# Substitutions in a nanobody against an L,D-transpeptidase

A glutamate projected from a helix at the modelled binding site, offering a negative charge among leucines and tyrosines. It belonged to the target, an L,D-transpeptidase family protein from Hyphomicrobiales.

Target sequence: SVKKAPPKLSSKMMAQMSVKSMRPESPVLVRIFKQESELEVWKIDKTGNYALLKTYPMCRWSGKLGPKMKTGDRQAPEGFYHVSAGMLNPNSQYYVSFNLGYPNRLESALGYTGEALMVHGACSSSGCYAMTDAQVGEIYAIVARALQGGQDRFQVQAYPFRMTARNMVAHRNDPNMPFWKTLKEGYDYFEVTR

Starting nanobody sequence: DVQLVESGGGSVQAGGSLRLSCAASGKTSRIYIMGWFRQAPGKEREGVAAGRRYTGITYYADSVKGRFTVSLDNAENTVYLQMNSLKPEDTALYYCAAELLNFDLGPNYEDEYYWGQGTQVTVSS

In silico complex, binder last:
């Protein structure tokens, strides 16, 4: 279908980046927390470390806490994903979107195209992680500029909840804990090294 | 690092079955996918089957769907390939592969994969 030009960074967002010493082209990283219904955008600042640019509330996300268990289960995924320029869609039926790269490199070498697991607009229940058009348009513009600036892929870290000690204790009896302990290793690595 | 050791290869008549296994050792906690590739003489290496750790999601090449089953034993860090209804064209060196969650935050992220040495499967007519 015919669509408007892709979203561009607003003057306001560029000012916010400037205040935080972040160039529009600097590398970006995204974190998602299901329980809290939040999406964070982080960018590298002048110190060379990731700093938080903005936290967005999500309208909806599909399913429940826990990883996607099978193709077609409409479960919002948990894991570490890497998104390249070709995975951005400025013409989504849900305004704009980017694919989380469900088929990883090994799966892609097997020839699977996978199932579309997306962050998208329209606050629709049909997506994996749904946001308002204004939110996703801004996020799209932010990540597109980082990719244009030389970042080959940006990482999306999707978690069941903020992986604090309190939340790990609160969920200690969940059958997903073995998987979540692996995710927490990545969570802690980012919290320490960013 | 991760070391992958395949076993279970051998010779079988067409229509027969074999079960391959691949045990992972070393830094196995980050493995999130294990799978199988094969390379026949004079051909490029091709993907066969893979499974995601903990979730049960599996992937199969079209040429093996319905005949091969991949499964993972997470406690033993082992992936299996049950091969049924074998055909001469399944003759190949079968390699185990594992992909690890890579937490690298660098600007030029690289996927982290490990390969086994391979186990030969020969299917005679």
């Amino acid at each position: 279908s015919v669509k408007k030009a892709p979203p561009k960074l607003s003057s306001k967002m560029m000012a916010q980046m400037s205040v935080k010493s972040m160039r529009p082209e600097s590398p970006v990283l995204v974190r998602i927390f299901k329980q809290e219904s939040e999406l964070e955008v982080w960018k590298i600042d002048k110190t060379g470390n990731y700093a938080l640019l903005k936290t967005y509330p999500m309208c909806r996300w599909s399913g429940k806490l826990g990883p996607k268990m099978k193709t077609g289960d409409r479960q919002a995924p948990e894991g570490f994903y890497h998104v390249s320029a070709g995975m951005l869609n400025p013409n989504s039926q849900y305004y704009v979107s980017f694919n989380l790269g469900y088929p990883n490199r090994l799966e892609s070498a097997l020839g699977y195209t996978g199932e579309a697991l997306m962050v998208h607009g329209a606050c629709s229940s049909s997506g994996c992680y749904a946001m308002t058009d204004a939110q996703v348009g801004e996020i799209y513009a932010i990540v597109a500029r980082a990719l244009q600036g030389g970042q080959d892929r940006f990482q999306v870290q999707a978690y069941p909840f903020r992986m604090t000690a309190r939340n790990m204790v609160a969920h200690r009896n969940d059958p997903n804990m073995p998987f979540w302990k692996t995710l927490k290793e990545g969570y802690d690595y980012f919290e320490v090294t960013r | 690092d991760v070391q992958l050791v395949e076993s279970g290869g051998g010779s079988v008549q067409a229509g027969g079955s074999l079960r391959l296994s691949c045990a992972a050792s070393g830094k196995t906690s980050r493995i999130y996918i294990m799978g199988w590739f094969r390379q026949a003489p004079g051909k490029e290496r091709e993907g066969v089957a893979a499974g995601r750790r903990y979730t049960g999601i599996t992937y199969y090449a079209d040429s093996v769907k319905g005949r091969f089953t991949v499964s993972l034993d997470n406690a033993e860090n082992t992936v299996y390939l049950q091969m049924n209804s074998l055909k001469p064209e399944d003759t190949a060196l079968y390699y185990c592969a594992a992909e690890l969650l890579n937490f690298d935050l660098g600007p030029n992220y690289e996927d982290e994969y490990y390969w086994g040495q391979g186990t030969q499967v020969t299917v005679s007519s």

All structures and outcomes here were computed from predicted interfaces, and none was measured. Numbering runs sequentially along each chain and follows no antibody scheme. Each variant was made from the incumbent, the best design so far, and every substitution was in the nanobody, whose binding loops are CDR1, CDR2 and CDR3.

## Asn108 to Ile, Glu110 to Asp, Asp111 to Ile

In CDR3, Asn108 grazed target Gly150 and Asp152, Glu110 brushed target Arg153, and Asp111 formed salt bridges with target Arg105 and Arg153.

The variant scored below the starting design and could not be placed reliably. Removing an acid from between arginines may have contributed.

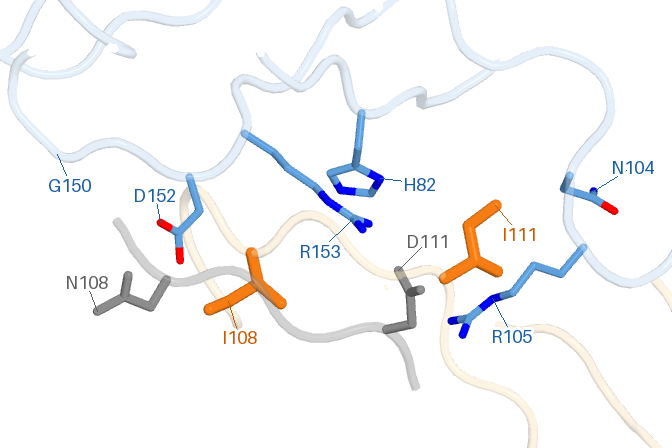
Asp111 to Ile and Asn108 to Ile near target Arg105, Asp152 and Arg153, with old side chains gray, new ones orange and target residues blue. These views use one predicted model apiece and draw its polar contacts as dashes; the discussion ignores those that don't recur across predictions.

## Ile33 to Pro, Ile57 to Phe, Phe103 to Leu

Ile33 in CDR1 lay against target Leu106 and Glu107, and Ile57 in CDR2 against target Lys68, Met69 and Lys70. Phe103 in CDR3 met target Phe80, Glu185, Gly186 and Tyr189.

Together, these substitutions were predicted to impair binding. No dependable pose emerged, so contacts could not explain why.

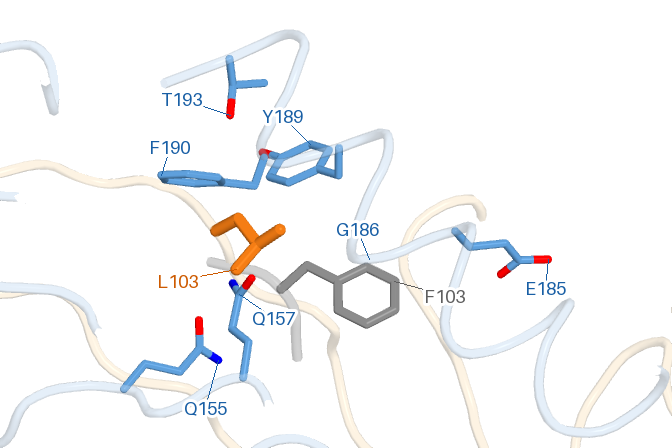
Phe103 to Leu beside target Glu185, Gly186 and Tyr189.

## Ile33 to Lys, Thr55 to Phe, Tyr59 to Trp

Ile33 touched target Leu106 and Glu107. In CDR2, Thr55 rested on target Pro67 and Met69, while Tyr59 hydrogen-bonded to target Tyr102, Glu107 and Tyr112.

This variant was expected to be a weaker binder. Its placement was uncertain, though the larger side chains may have crowded the interface.

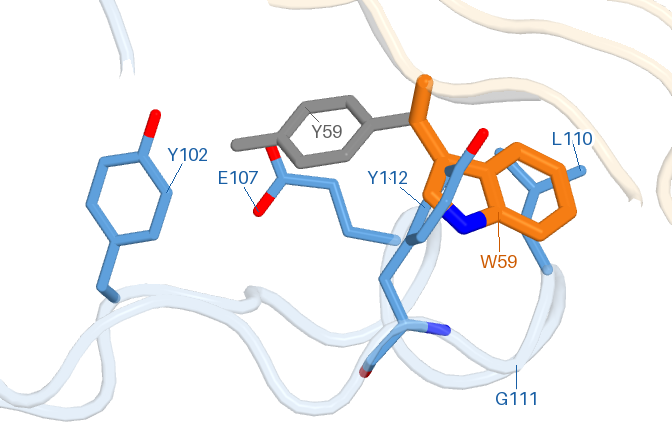
Tyr59 to Trp, overlaid on the earlier design's pose, near target Tyr102, Glu107 and Tyr112.

## Ala50 to Ile, Arg52 to Ala, Tyr109 to Gln

In CDR2, Ala50 skimmed target Leu110 and Arg52 formed a salt bridge with target Glu107, the helical glutamate. Tyr109 in CDR3 leaned on target His82 and Arg153.

The combination scored below the incumbent, with no trustworthy pose. Losing the charge pair or the aromatic packing could have been responsible.

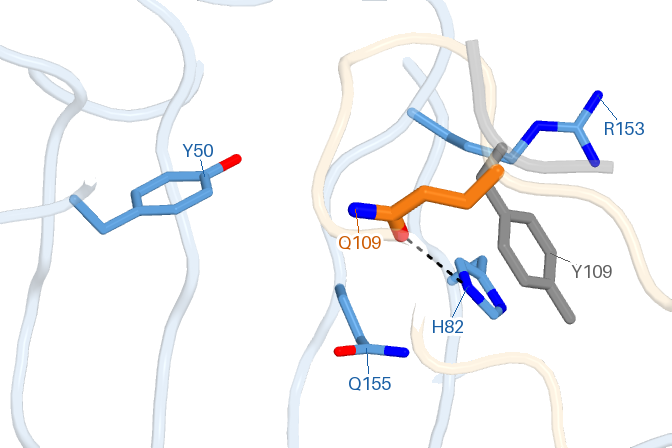
Tyr109 to Gln beside target His82 and Arg153.

## Arg30 to Phe, Leu101 to Pro, Asp104 to Pro

Arg30 in CDR1 only just reached target Glu185. In CDR3, Leu101 grazed target Phe80 and Thr182, and Asp104 brushed target Gln155.

A weaker binder was expected, and its position remained unresolved. Proline restricts the backbone, so CDR3 may have changed shape.

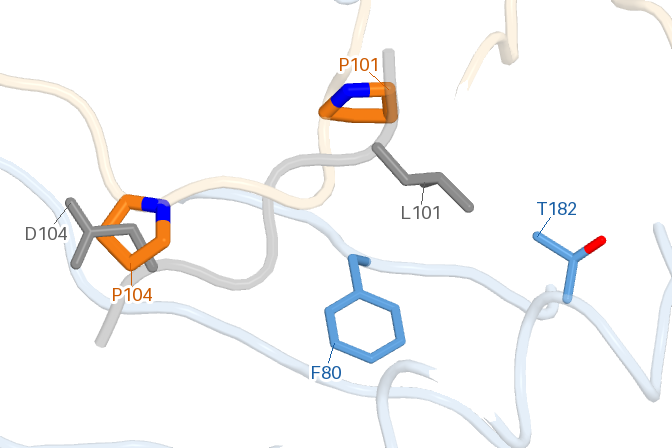
Asp104 to Pro and Leu101 to Pro, overlaid on the earlier design's pose, near target Phe80 and Thr182.

## Tyr32 to Pro

Tyr32 in CDR1 hydrogen-bonded to target Asn104.

Proline here was predicted to impair binding, and the complex could not be modelled with confidence. Either the missing ring or the constrained backbone might explain this.

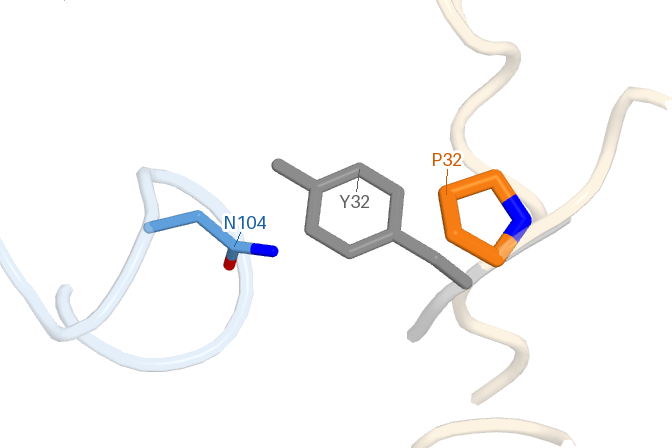
Tyr32 to Pro beside target Asn104.

## Arg30 to Tyr, Phe103 to Ile, Leu105 to Val

Arg30 lightly touched target Glu185, and Phe103 lay across target Phe80, Glu185, Gly186 and Tyr189. Leu105, also in CDR3, met target Tyr189 and Phe190.

The variant scored below the starting design, which remained the incumbent. No reliable pose was found, but side chains that branch close to the backbone may have fitted this helix poorly.

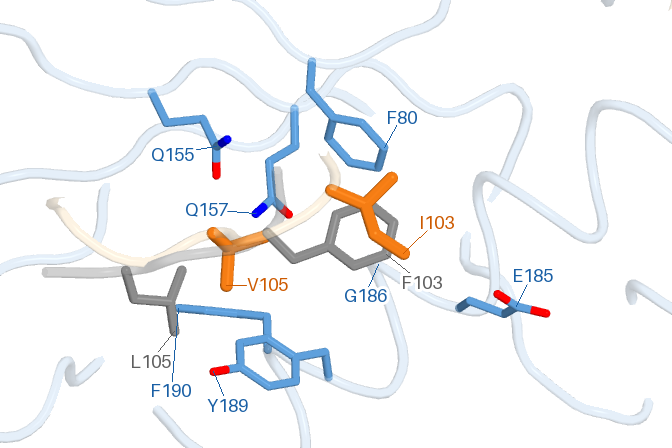
Leu105 to Val and Phe103 to Ile near target Phe80, Tyr189 and Phe190.

## Tyr32 to Phe

This substitution removed the hydroxyl from Tyr32, the hydrogen-bond partner of target Asn104.

The variant scored above the incumbent and replaced it. Phe32 packed against target Asn104, while nanobody Arg52 gained a hydrogen bond to that residue and contact with target Tyr102. Nanobody Glu99 also bonded to the backbone of target Arg105. Taken with the proline result, this suggested that the ring was useful and the hydroxyl dispensable.

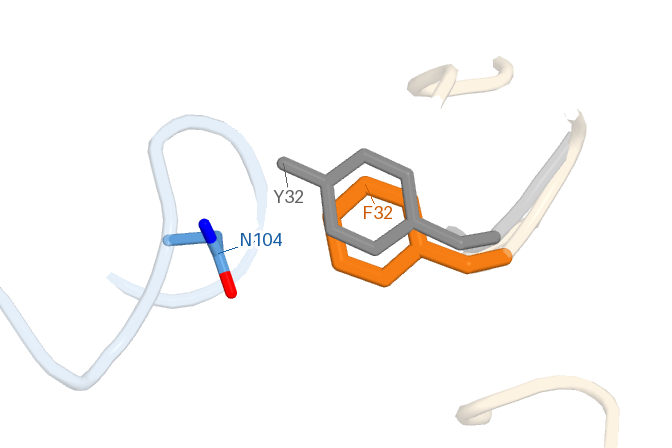
Tyr32 to Phe beside target Asn104.

## Gly56 to Ser

Gly56 in CDR2 had no persistent contact with the target.

Serine was predicted to improve binding and was carried forward. It hydrogen-bonded to the backbone of target Met69 through both its side chain and its backbone, and nanobody Ile57 gained a backbone bond there too. Being less flexible than glycine, serine probably steadied this pairing.

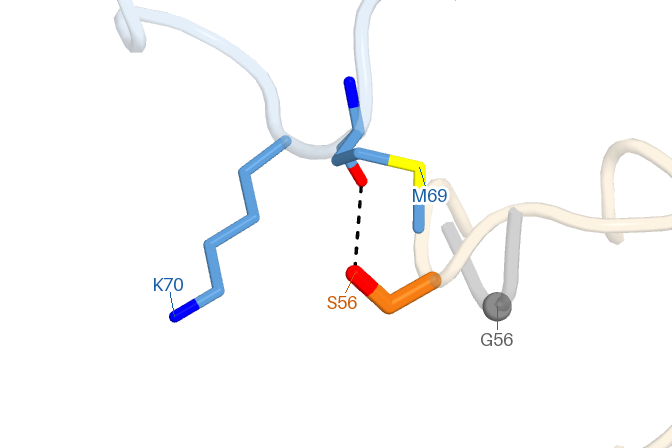
Gly56 to Ser beside target Met69 and Lys70.

## Arg52 to Ile

Arg52 lay against target Tyr102 and held its salt bridge with target Glu107.

The variant was expected to be a far weaker binder. Ile52 scarcely reached the glutamate, and nanobody Phe32 and Ala97 lost their respective contacts with target Asn104 and Leu106. Arginine's length and charge apparently secured the surrounding interface as well.

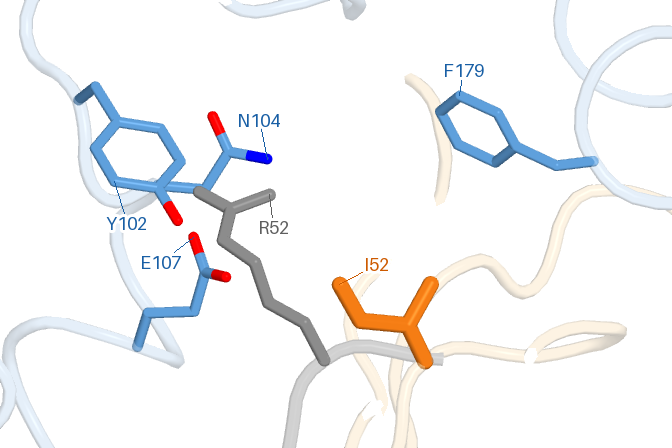
Arg52 to Ile near target Tyr102, Asn104 and Glu107.

## Leu105 to Met, Pro107 to Lys, Tyr109 to Trp

Within CDR3, Leu105 touched target Tyr189 and Phe190, and Pro107 grazed target Pro27, Gln151 and Asp152. Tyr109 met target Arg153 and hydrogen-bonded to target His82.

These substitutions were predicted to impair binding. Met105 shifted to target Leu29, Tyr50 and Gln155, Lys107 found no stable partner, and Trp109 kept the packing without the hydrogen bond. Nanobody Asn102 gained contact with target His82, but nanobody Asp111 lost its salt bridge to target Arg153. The polar losses perhaps outweighed the new packing.

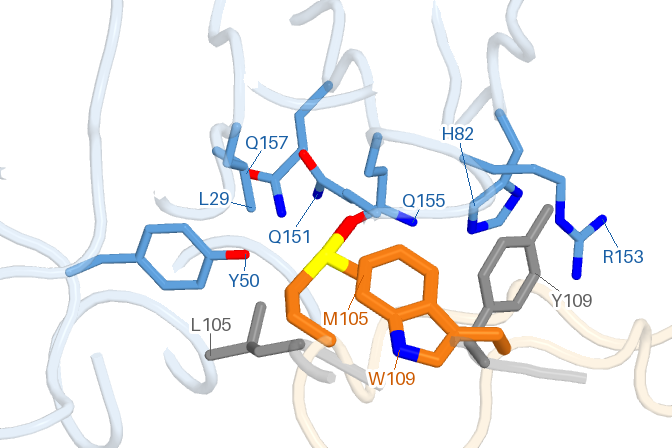
Leu105 to Met and Tyr109 to Trp near target Leu29, Tyr50, His82 and Arg153.

## Tyr59 to His, Leu101 to Trp, Leu105 to Pro

Tyr59 hydrogen-bonded to target Tyr102 and Glu107, Leu101 touched target Thr182, and Leu105 rested on target Tyr189 and Phe190.

This variant scored far above the incumbent, and all three substitutions were kept. His59 retained the bond to target Glu107, while Trp101 spread over target Gly79, Phe80 and Tyr81. Pro105 preserved leucine's contacts and added packing and a backbone hydrogen bond with target Tyr50. Fuller coverage of these aromatic surfaces probably helped, although no substitution was tested alone.

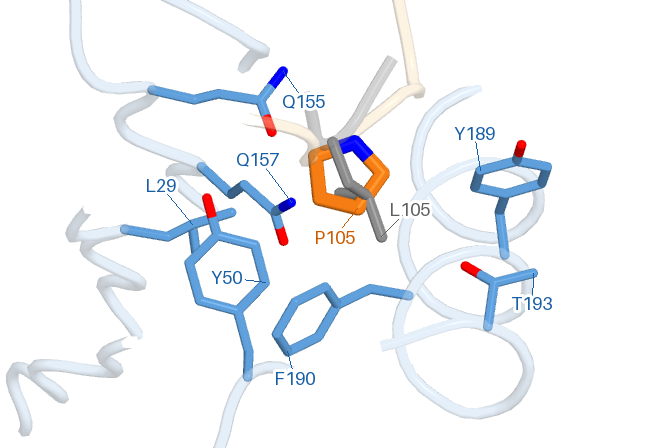
Leu105 to Pro among target Tyr50, Tyr189 and Phe190.

## Asn102 to Pro, Phe103 to Leu, Asp104 to Ser

In CDR3, the backbone of Asn102 bonded to target Gln155. Phe103 touched target Phe80, Thr182, Glu185, Gly186 and Tyr189, and Asp104 skimmed target Gln155 and Tyr189.

Expected to be a stronger binder, this variant became the incumbent. Pro102 met target Phe80, Leu103 stayed against target Glu185 and Tyr189, and Ser104 took over the backbone bond to target Gln155. Nanobody Arg30 gained a salt bridge with target Glu185. At target Thr182, nanobody Tyr54 gained contact while nanobody Ser29 lost a hydrogen bond. Leu103 had earlier appeared in a lower-scoring variant, so the accompanying substitutions probably mattered.

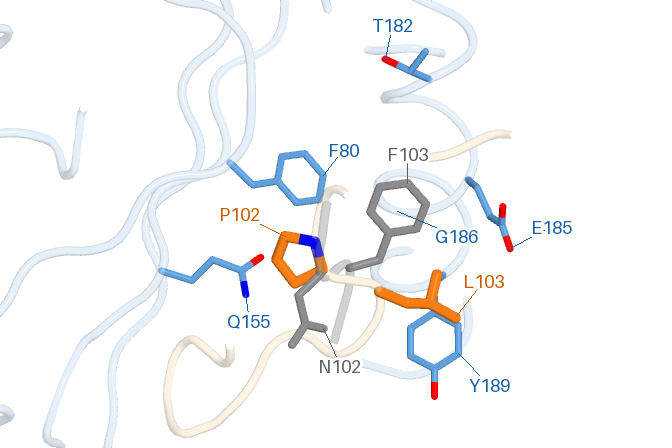
Phe103 to Leu and Asn102 to Pro near target Phe80, Glu185 and Tyr189.

## Pro105 to Tyr, Pro107 to Ala, Asp111 to Pro

Pro105 sat among target Tyr50, Tyr189 and Phe190. Pro107 touched target Pro27 and bonded through its backbone to target Gln151. Asp111 met target Arg105 and paired with target Arg153.

The result scored below the incumbent. Tyr105 added contacts with target Leu29, Thr193 and Arg194, but Ala107 lacked the hydrogen bond and Pro111 the salt bridge. Nanobody Tyr109 also lost contacts with target Arg153 and Gln155. Gains in one part of the loop seemingly failed to repay losses further along.

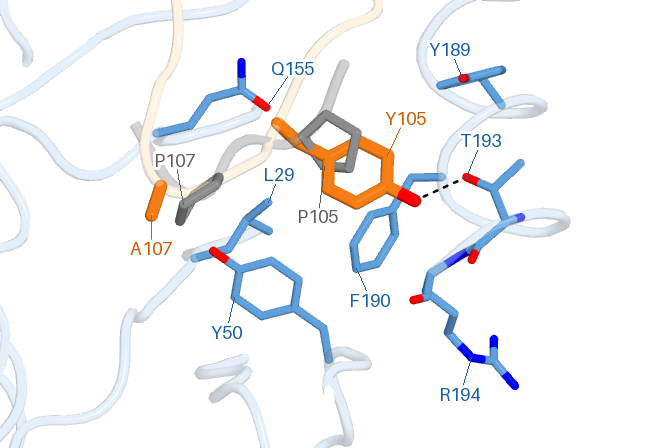
Pro105 to Tyr and Pro107 to Ala, with target Tyr50, Phe190, Thr193 and Arg194.

## Tyr54 to Leu

Tyr54 in CDR2 lay against target Pro178, Phe179 and Thr182.

Leucine was predicted to impair binding severely, leaving no credible pose. This helical patch may need a broad, flat ring that an aliphatic side chain cannot replace.

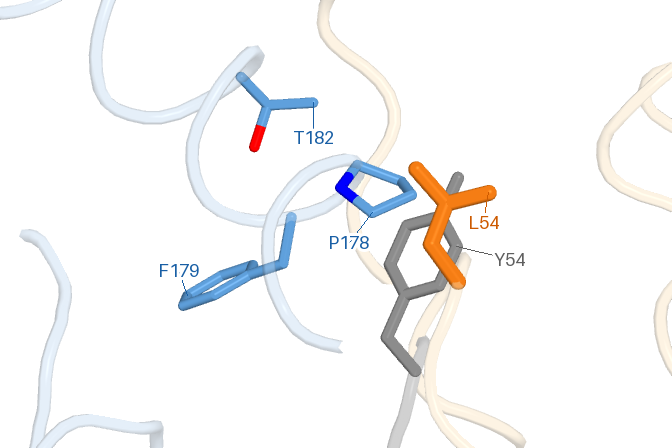
Tyr54 to Leu beside target Pro178, Phe179 and Thr182.

## The final design

The best design carried Tyr32 to Phe, Gly56 to Ser, Tyr59 to His, Leu101 to Trp, Asn102 to Pro, Phe103 to Leu, Asp104 to Ser and Leu105 to Pro. Its interface was modelled confidently, and it was expected to be a far stronger binder than the starting nanobody.

Final sequence: DVQLVESGGGSVQAGGSLRLSCAASGKTSRIFIMGWFRQAPGKEREGVAAGRRYTSITHYADSVKGRFTVSLDNAENTVYLQMNSLKPEDTALYYCAAELWPLSPGPNYEDEYYWGQGTQVTVSS

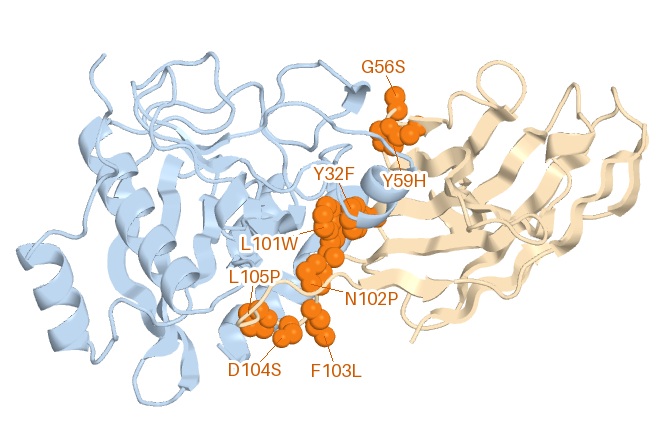
The final complex, with the target pale blue, the nanobody pale orange and side chains that differ from the start as orange spheres.

## What this target wanted from a binder

The clearest lessons came from single substitutions. The predictions favored a long, positive side chain at nanobody position 52, facing target Glu107, and an aromatic ring at 54, against target Phe179. They preferred phenylalanine at 32, beside target Asn104, and serine at 56, along the backbone of target Met69.

Evidence elsewhere came from combinations and was less specific. The favored nanobody had histidine at 59 bonding to target Glu107, tryptophan at 101 and proline at 102 covering target Phe80, and leucine at 103 and proline at 105 against target Tyr189. It kept tyrosine at 109 and an acid at 111 beside target Arg153.

The predictions argued against aliphatic replacements for nanobody Arg52 or Tyr54, proline at position 32, and extra CDR3 packing obtained at the expense of polar contacts around target Arg153.